Student: The target is a DUF1127 domain-containing protein from Rhodobacterales: MTTHTASADTLGARFETLTANWRTALERRRVYKQTLNELSALSNRELADLGLHRSQLRGIAWQAAYEG

The starting binder is an antibody Fv: VH: EVQLVESGGGLVQPGGSLRLSCAASGFPFSKYLMNWVRQAPGKGLEWVGEIVENADGVTTHYAESVKGRFTISRDDSKNSLYLQMNSLKTEDTAVYYCAREGHLRLKYVILQVRGQPWGQGTTVTVSS VL: DIVMTQTPLSLSVTPGQPASISCKSSQSLESRYRYNNLNWVLQKPGQSPQRLIYEVSNRASGVPDRFSGSGSGTDFTLKISRVEAEDVGVYYCMQGNNGQTFGQGTKLEIK

Here is the predicted structure of the unmutated complex.
């Protein structure tokens, strides 16, 4: 299994994507929706442990899906 | 608050077995890679092993000094991490800590998190 | 396996003075796909270890800004700009790129 990661130092958090060689709009939308759903399910305390505020989650999910 | 509480330590003879437990609370346990780390009396910290759940199942990795003798497992429904120690040697005498990895694992993304809590430890003594 | 080597193994520092601890890895921790996962951990006397620095230079929650980390590849440094009495303990570097391995530890004492 080959993984490709990209990181962004946005809002004090770093992340890596685990998808490889995906470039279609459908695949990118799937990553966006899934990532946003998973982050949105976290409580405010759990987000604070990550150094995140709920208002930042859309941006992080976007970066993971489209700027990777 | 995030808490990790180790238990199950004790005195055991060389060649014996012991099972350690780590109870976790205050965070989404199933989304984190978990570690065991030990510290022999008067010595530094030594990583024992890790357990992570991937999309295809559970993966474990061990330090060479314990490979084949120790087994890490987890039960996410109980927020619990375990260390089964077999064929114990006197050099396994240590305080054993469980520790949460600093990465939150989502389906497509791994996030670096700020907190990396450790438990208070449980003491294992292997002595004749 | 990746070996982590710390220098010095012991420091005695006058309060208010700076301190610096070096950590070298036997293999580069630099990767385009995994960041230098180099951490600094402090164990104060009688306490469990606690993380000070993650990914080379990021301070963990509650860590004063007098602590800073730097480096890349194989060479990493922890600096304390002004040592205080509460900083006493053993400092470990730890890599998380391939398993985890700790340096030998650096004991910091107040003179």
């Amino acid at each position: 299994m080959t993984t490709h990661t990209a990181s962004a130092d946005t809002l004090g958090a770093r992340f890596e994507t685990l998808t490889a060689n995906w470039r279609t709009a459908l695949e990118r939308r799937r990553v966006y929706k899934q990532t946003l759903n998973e982050l949105s399910a976290l409580s405010n305390r759990e987000l604070a442990d990550l150094g995140l505020h709920r208002s930042q989650l859309r941006g992080i999910a976007w970066q993971a899906a489209y700027e990777g | 608050e995030v808490q990790l509480v180790e238990s199950g330590g004790g005195l055991v003879q060389p060649g014996g077995s012991l099972r350690l437990s780590c109870a976790a609370s205050g965070f989404p346990f199933s989304k984190y890679l978990m570690n065991w780390v030990r510290q022999a009396p008067g010595k530094g910290l030594e990583w024992v092993g890790e357990i992570v759940e991937n999309a295809d199942g559970v993966t474990t990795h061990y330090a060479e000094s314990v490979k084949g003798r120790f087994t890490i497992s987890r039960d996410d429904s109980k927020n619990s991490l375990y260390l089964q120690m077999n064929s114990l040697k006197t050099e396994d005498t240590a305080v054993y800590y469980c520790a949460r990895e600093g990465h939150l694992r989502l389906k497509y993304v791994i996030l670096q998190v700020r907190g990396q809590p450790w438990g208070q430890g449980t003491t294992v003594t292997v002595s004749s | 396996d990746i070996v982590m080597t710390q220098t010095p193994l012991s420091l005695s520092v006058t309060p208010g003075q700076p301190a610096s601890i070096s950590c070298k890895s036997s293999q580069s921790l630099e990767s385009r796909y995994r960041y230098n996962n180099l951490n600094w951990v402090l164990q104060k006397p009688g306490q469990s270890p606690q993380r000070l620095i993650y990914e080379v230079s990021n301070r963990a929650s509650g860590v004063p800004d007098r602590f800073s980390g730097s480096g890349s590849g194989t060479d990493f440094t922890l600096k304390i700009s002004r040592v205080e009495a509460e900083d006493v303990g053993v400092y470990y570097c730890m890599q998380g790129n391939n398993g985890q391995t700790f340096g030998q530890g650096t004991k910091l004492e107040i003179k």

How does it sit on the target?

Tutor: Every structure and binding outcome here comes from computation, with no measurement behind it. Binder residues carry HC or LC, for heavy or light chain, and are numbered sequentially along each; unprefixed residues are the target's.

CDR-H3 supplies most of the contact. HC Tyr108, HC Ile110 and HC Gln112 pair backbone to backbone with Leu18, Glu16 and Arg14, like a neighbouring strand. HC Leu104, HC Leu106, HC Val109 and HC Leu111 cover a hydrophobic surface that includes Phe15, Leu39 and Leu50. HC Arg114 shares a backbone hydrogen bond with Asp49, and LC Glu55 forms a salt bridge with Arg14. This design is our first reference.

Student: The first step puts proline in place of HC Lys107 and serine in place of HC Gly115. What happens?

Tutor: Predicted binding is improved, and the pair enters the reference. Proline, lacking an amide hydrogen, gives up lysine's backbone hydrogen bond to Glu38 and simply rests against it. Where glycine has no lasting contact, serine bonds to Asp49 through both backbone and hydroxyl. That plausibly explains the gain, though this step cannot separate the edits.

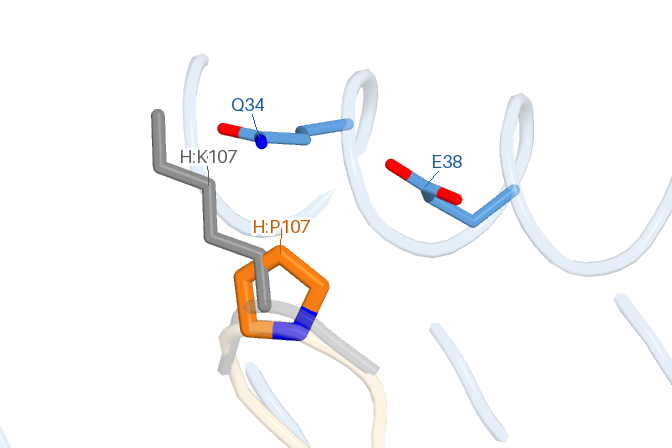
Proline in place of HC Lys107 beside Gln34 and Glu38, with the old side chain gray, the new one orange and target residues blue. These views use one predicted model apiece and draw its polar contacts as dashes; a bond that most other predictions lack is treated as absent in the text.

Student: What about leucine in place of HC Ile110?

Tutor: Predicted binding is unchanged, so isoleucine stays. Both isomers pair with the Glu16 backbone and lie against Leu18; leucine's added packing on Glu16 brings no evident benefit.

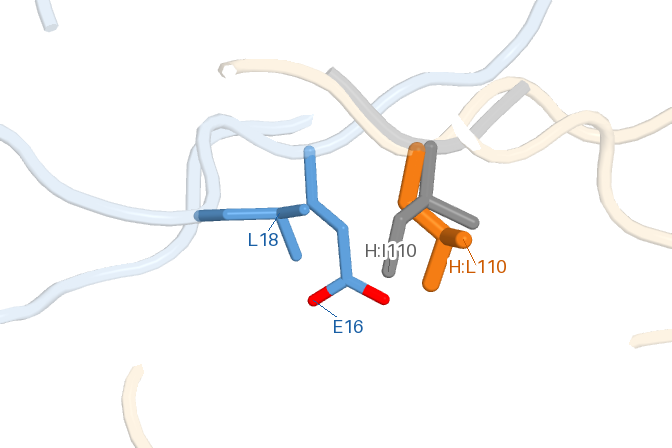
Leucine in place of HC Ile110, with target Glu16 and Leu18.

Student: And asparagine in place of HC Arg114?

Tutor: It ranks level with the reference, which keeps arginine. Asparagine preserves the backbone pairing with Asp49, adds a side-chain bond to that backbone and loses contact with Gly51. The positive charge seems dispensable here.

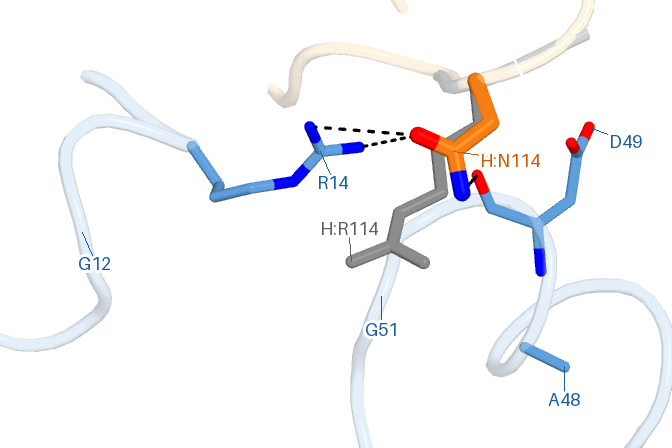
Asparagine in place of HC Arg114, with target Asp49 and Gly51.

Student: How about tryptophan in place of HC Phe27, with phenylalanine in place of LC Tyr33?

Tutor: The modelled interface holds steady, and neither is adopted. Tryptophan loses a glancing contact with Glu46, while the LC ring now only grazes Glu16. Both contacts appear to contribute little.

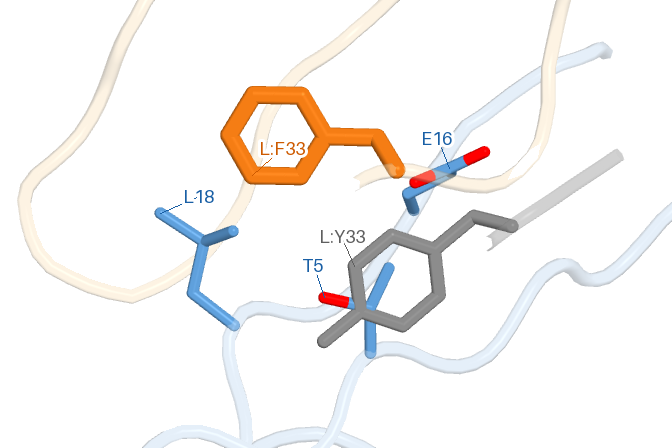
Phenylalanine in place of LC Tyr33 near target Thr5, Glu16 and Leu18, with the old binder overlaid on the new pose.

Student: Next is threonine in place of HC Val113, with glycine in place of LC Arg34.

Tutor: This variant is predicted to bind far more tightly and becomes the reference. Threonine sits against Asp49 and Leu50 just as valine does, and neither LC residue holds a target contact. The contacts therefore leave the gain unexplained, and neither edit can take sole credit.

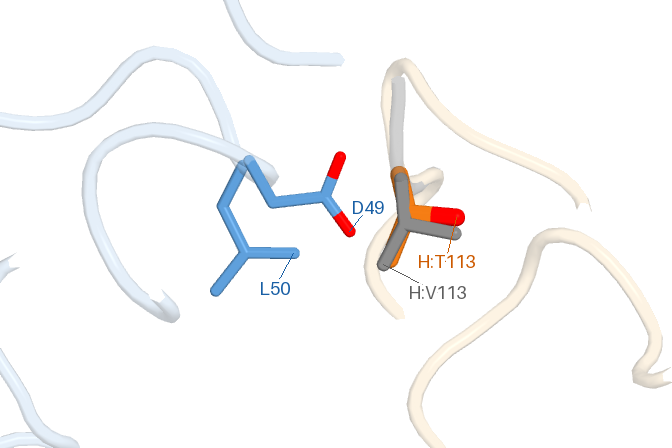
Threonine in place of HC Val113, with target Asp49 and Leu50.

Student: What does asparagine in place of HC Thr113 do?

Tutor: It ranks far lower, so threonine stays. No reliable bound arrangement emerges. Valine and threonine both branch at the beta carbon, so that compact shape may be what fits against Asp49 and Leu50.

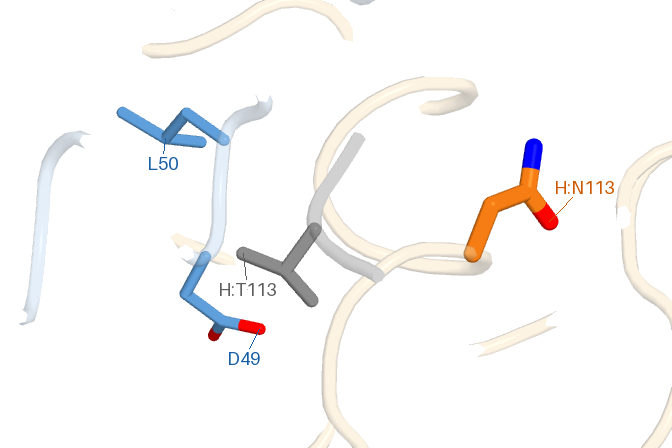
Asparagine in place of HC Thr113, overlaid on the earlier pose with target Asp49 and Leu50.

Student: And threonine in place of HC Arg114?

Tutor: Predicted binding is sharply reduced, and the edit is dropped. Threonine still bonds to Asp49, but elsewhere HC Lys31 loses its salt bridge to Glu38 and HC Tyr108 leaves Trp22. Since asparagine is tolerated in an earlier reference, lost charge is an unlikely explanation alone. Branching next to the backbone may disturb the loop here.

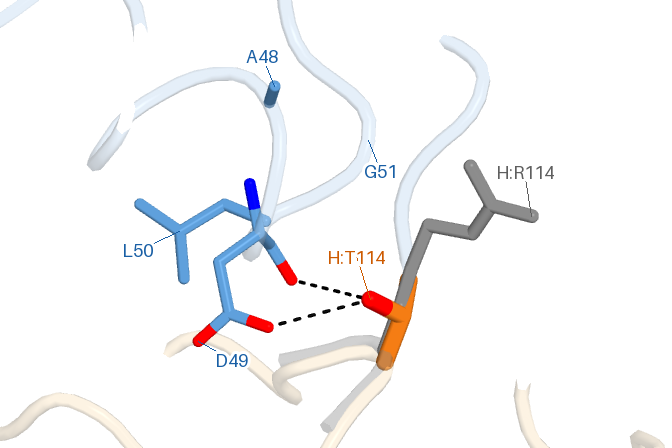
Threonine in place of HC Arg114, with target Ala48 through Gly51.

Student: What follows from asparagine in place of HC Ser115, plus phenylalanine in place of LC Tyr33?

Tutor: The pair underperforms badly in silico and is set aside. The complex cannot be placed with confidence. In the reference, serine bonds to Asp49 and tyrosine lies against Thr3 and His4. The same phenylalanine appears in an earlier neutral pair, so suspicion falls on replacing serine, without proof.

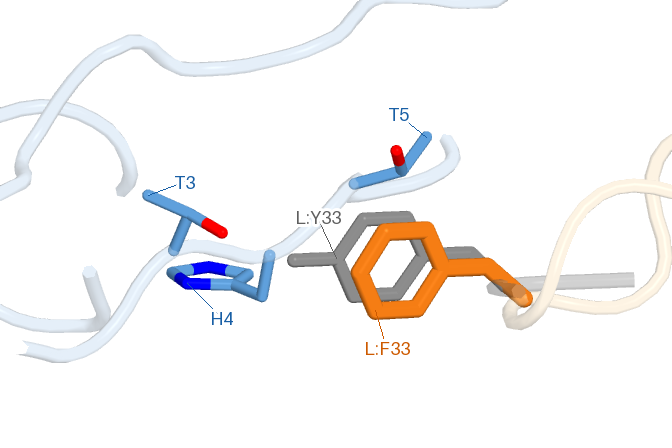
Phenylalanine in place of LC Tyr33, overlaid on the earlier pose with target Thr3, His4 and Thr5.

Student: Then arginine in place of HC Ser115, with isoleucine in place of LC Arg32?

Tutor: The modelled interface deteriorates greatly, and the reference stands. The new arginine keeps the backbone bond to Asp49 but loses the side-chain bond, despite its complementary charge. Neither LC residue engages the target steadily. A small hydroxyl may suit Asp49 better from this position, though the LC edit could act indirectly.

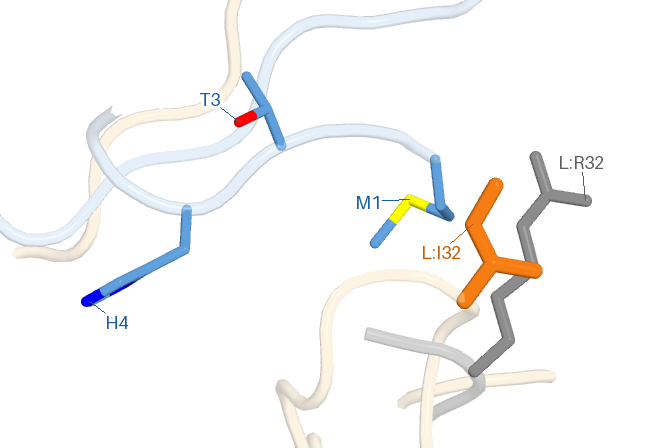
Isoleucine in place of LC Arg32, with target Met1, Thr3 and His4.

Student: How do valine in place of HC Ile110 and glutamate in place of HC Leu111 fare?

Tutor: They rank far lower and are discarded, with no dependable pose to inspect. The original side chains meet Leu18 and Phe15, respectively. Burying a carboxylate beside Phe15 is probably costly, and the shorter valine may also matter.

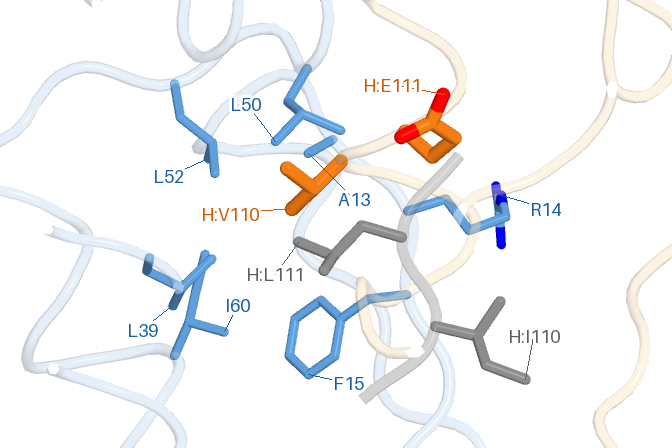
Valine in place of HC Ile110 and glutamate in place of HC Leu111, overlaid on the earlier pose with target Phe15, Leu39 and Leu50.

Student: What about leucine in place of LC Tyr35?

Tutor: Predicted binding is about the same, so tyrosine remains. Its hydrogen bond and packing with Arg14 give way to a leucine contact with Thr5, suggesting that bond is replaceable.

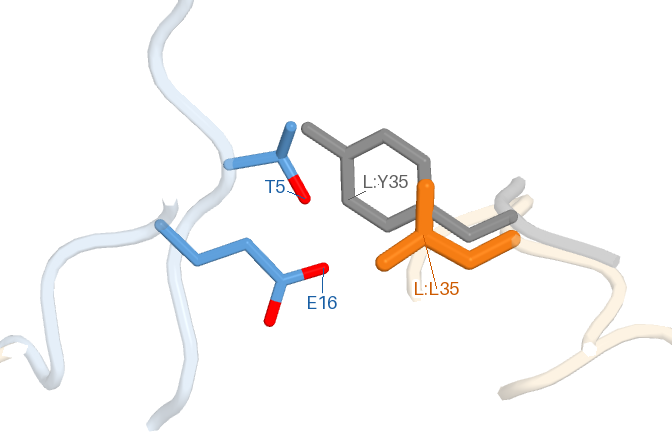
Leucine in place of LC Tyr35 near target Thr5 and Glu16, with the old binder overlaid on the new pose.

Student: And methionine in place of HC Arg100, with lysine in place of LC Tyr35?

Tutor: That variant is predicted to bind much more weakly and is not kept. Methionine cannot replace arginine's salt bridge to Asp49, and lysine only brushes Ser7 and Arg14. The binder shifts, with HC Thr113 and HC Arg114 also losing some contact with Asp49. The missing bridge is a likely cause, though lysine near the positive Arg14 could contribute.

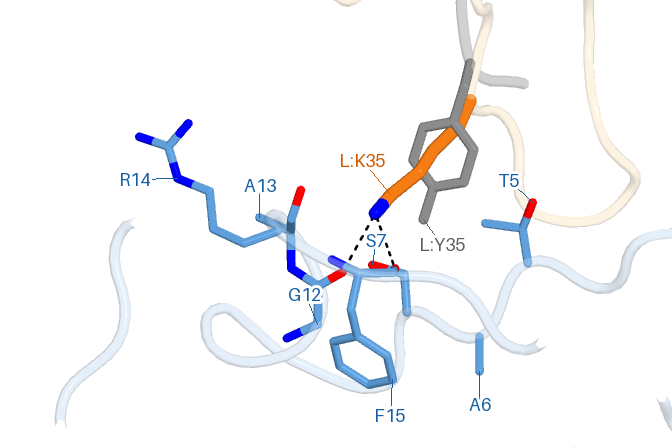
Lysine in place of LC Tyr35, with target Ser7 and Arg14.

Student: Next comes histidine in place of HC Lys31, with tyrosine in place of HC Leu111.

Tutor: It falls far below the reference in silico, so both are dropped. Its placement is too uncertain to read contacts. Mostly neutral histidine would struggle to reproduce lysine's salt bridge to Glu38, and tyrosine may crowd leucine's spot against Phe15. Either could be responsible.

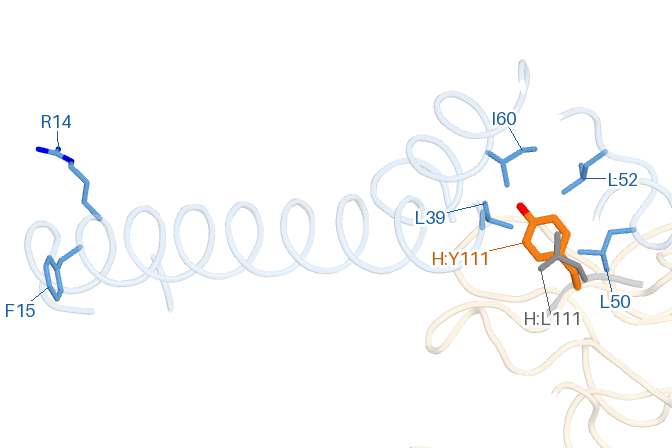
Tyrosine in place of HC Leu111, with target Phe15, Leu39 and Leu50.

Student: What of glutamine in place of both HC Gly26 and LC Tyr33?

Tutor: The ranking is essentially unchanged, and the reference stays. The HC position trades a faint touch on Glu46 for one on Arg45. The LC glutamine skims His4 and Thr5, giving up tyrosine's packing on Thr3 and His4. Both positions look peripheral.

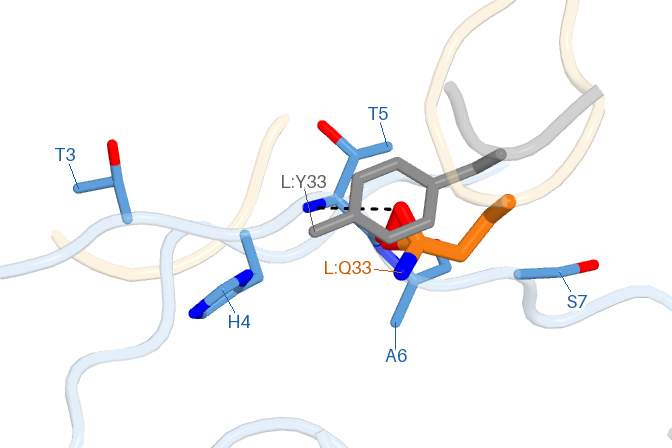
Glutamine in place of LC Tyr33, with target Thr3 through Ser7.

Student: How about glutamate in place of HC Leu106, with histidine in place of HC Arg114?

Tutor: Predicted binding is greatly reduced, and neither carries forward. No trustworthy pose results. Leucine lies against Glu38 and Leu39, where glutamate would face a like charge and a hydrophobic neighbour. Histidine might also upset the backbone bonds to Asp49.

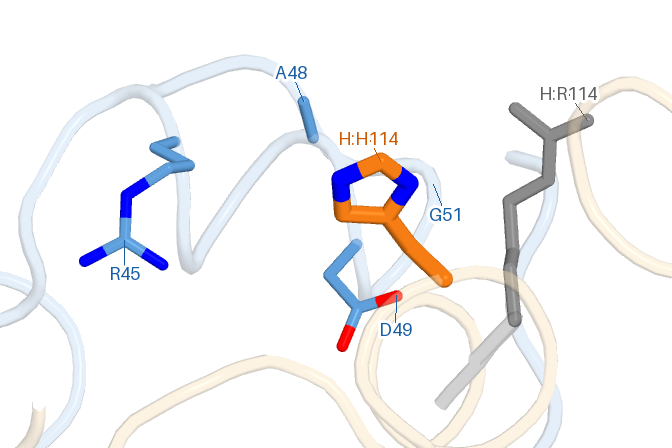
Histidine in place of HC Arg114, overlaid on the earlier pose with target Arg45, Asp49 and Gly51.

Student: And serine in place of both HC Arg100 and LC Tyr33?

Tutor: The variant underperforms in silico and is left behind. The Asp49 salt bridge disappears, and HC Thr113 and HC Arg114 again lose contacts there, while the LC serine scarcely reaches Thr5. This recurring pattern suggests HC Arg100 organizes the loop around Asp49, although neither step changes it alone.

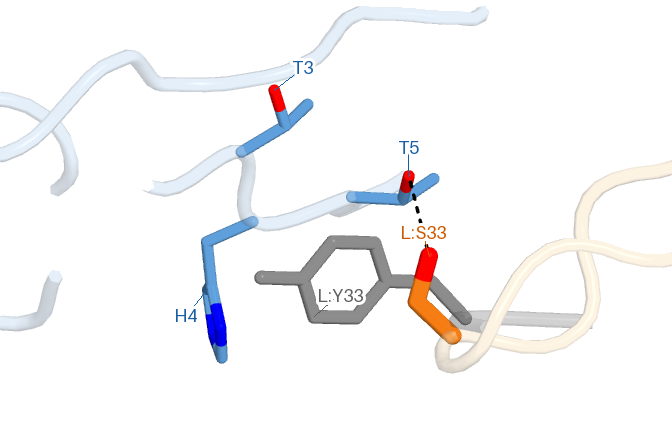
Serine in place of LC Tyr33, with target Thr3, His4 and Thr5.

Student: What happens with lysine in place of HC Pro107?

Tutor: The modelled interface improves, making this the reference. Lysine, the starting residue, keeps contact with Gln34 and restores the backbone hydrogen bond to Glu38, probably the source of the benefit. This also points to HC Ser115 as the helpful edit in the first step, though the surrounding sequence now differs.

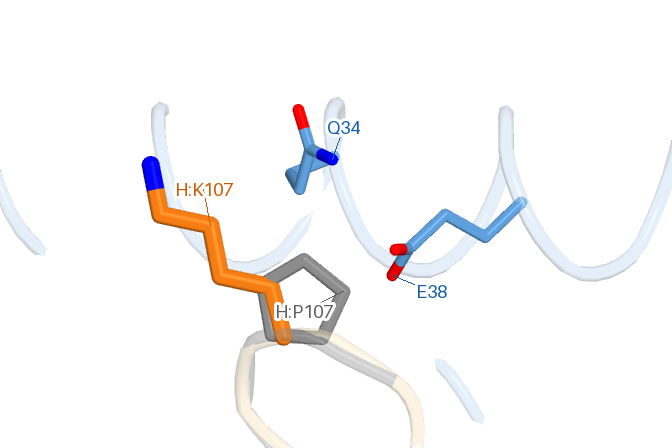
Lysine in place of HC Pro107, with target Gln34 and Glu38.

Student: And histidine in place of LC Tyr33?

Tutor: It ranks alongside the reference, so tyrosine stays. Packing against Thr5 fades to a light touch, again suggesting a tolerant position.

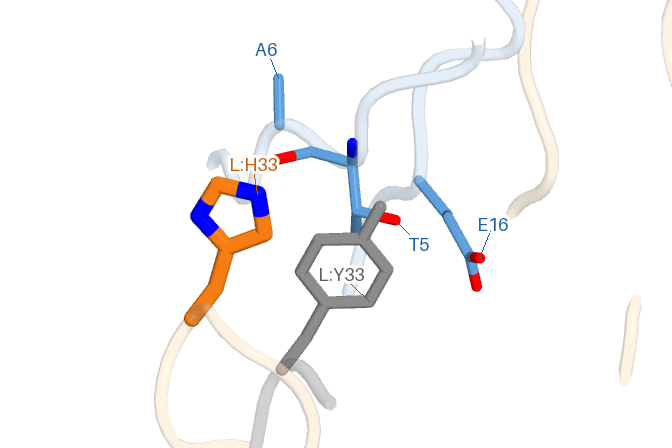
Histidine in place of LC Tyr33, with target Thr5, Ala6 and Glu16.

Student: Which design ranks highest overall?

Tutor: The one with threonine in place of HC Val113, serine in place of HC Gly115 and glycine in place of LC Arg34. Its interface is confidently modelled, and it is predicted to bind far more tightly than the start.

Its sequence is: VH: EVQLVESGGGLVQPGGSLRLSCAASGFPFSKYLMNWVRQAPGKGLEWVGEIVENADGVTTHYAESVKGRFTISRDDSKNSLYLQMNSLKTEDTAVYYCAREGHLRLKYVILQTRSQPWGQGTTVTVSS VL: DIVMTQTPLSLSVTPGQPASISCKSSQSLESRYGYNNLNWVLQKPGQSPQRLIYEVSNRASGVPDRFSGSGSGTDFTLKISRVEAEDVGVYYCMQGNNGQTFGQGTKLEIK

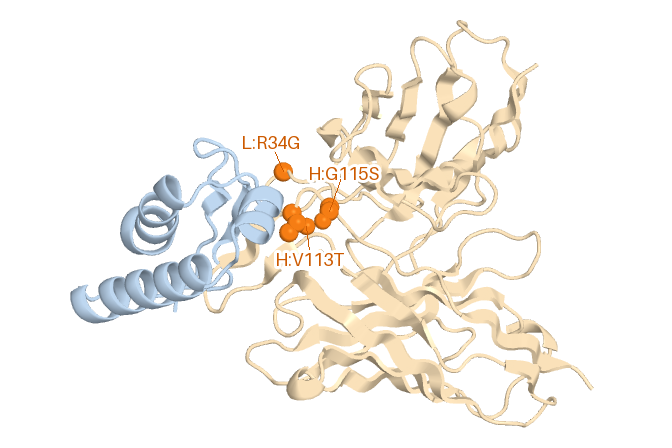
The whole final complex, with the target pale blue, the binder pale orange and side chains that differ from the start as orange spheres.

Student: So what does this target want from a binder?

Tutor: The predictions favor a CDR-H3 that pairs its backbone with Arg14, Glu16 and Leu18 while HC Leu104, HC Leu106, HC Val109 and HC Leu111 cover the hydrophobic surface. Around Asp49, they favor a salt bridge from HC Arg100, compact HC Thr113, backbone bonds from HC Arg114 and the small hydroxyl of HC Ser115. At Glu38, they favor the positive charge of HC Lys31 and a free backbone amide at HC 107.

They argue against proline at HC 107, asparagine at HC 113 and threonine at HC 114. Paired edits warn, less conclusively, against acids at HC 106 or HC 111, extra bulk at HC 111 or HC 115, and removing either salt bridge. LC 33, at the rim, accepts several side chains with little predicted effect.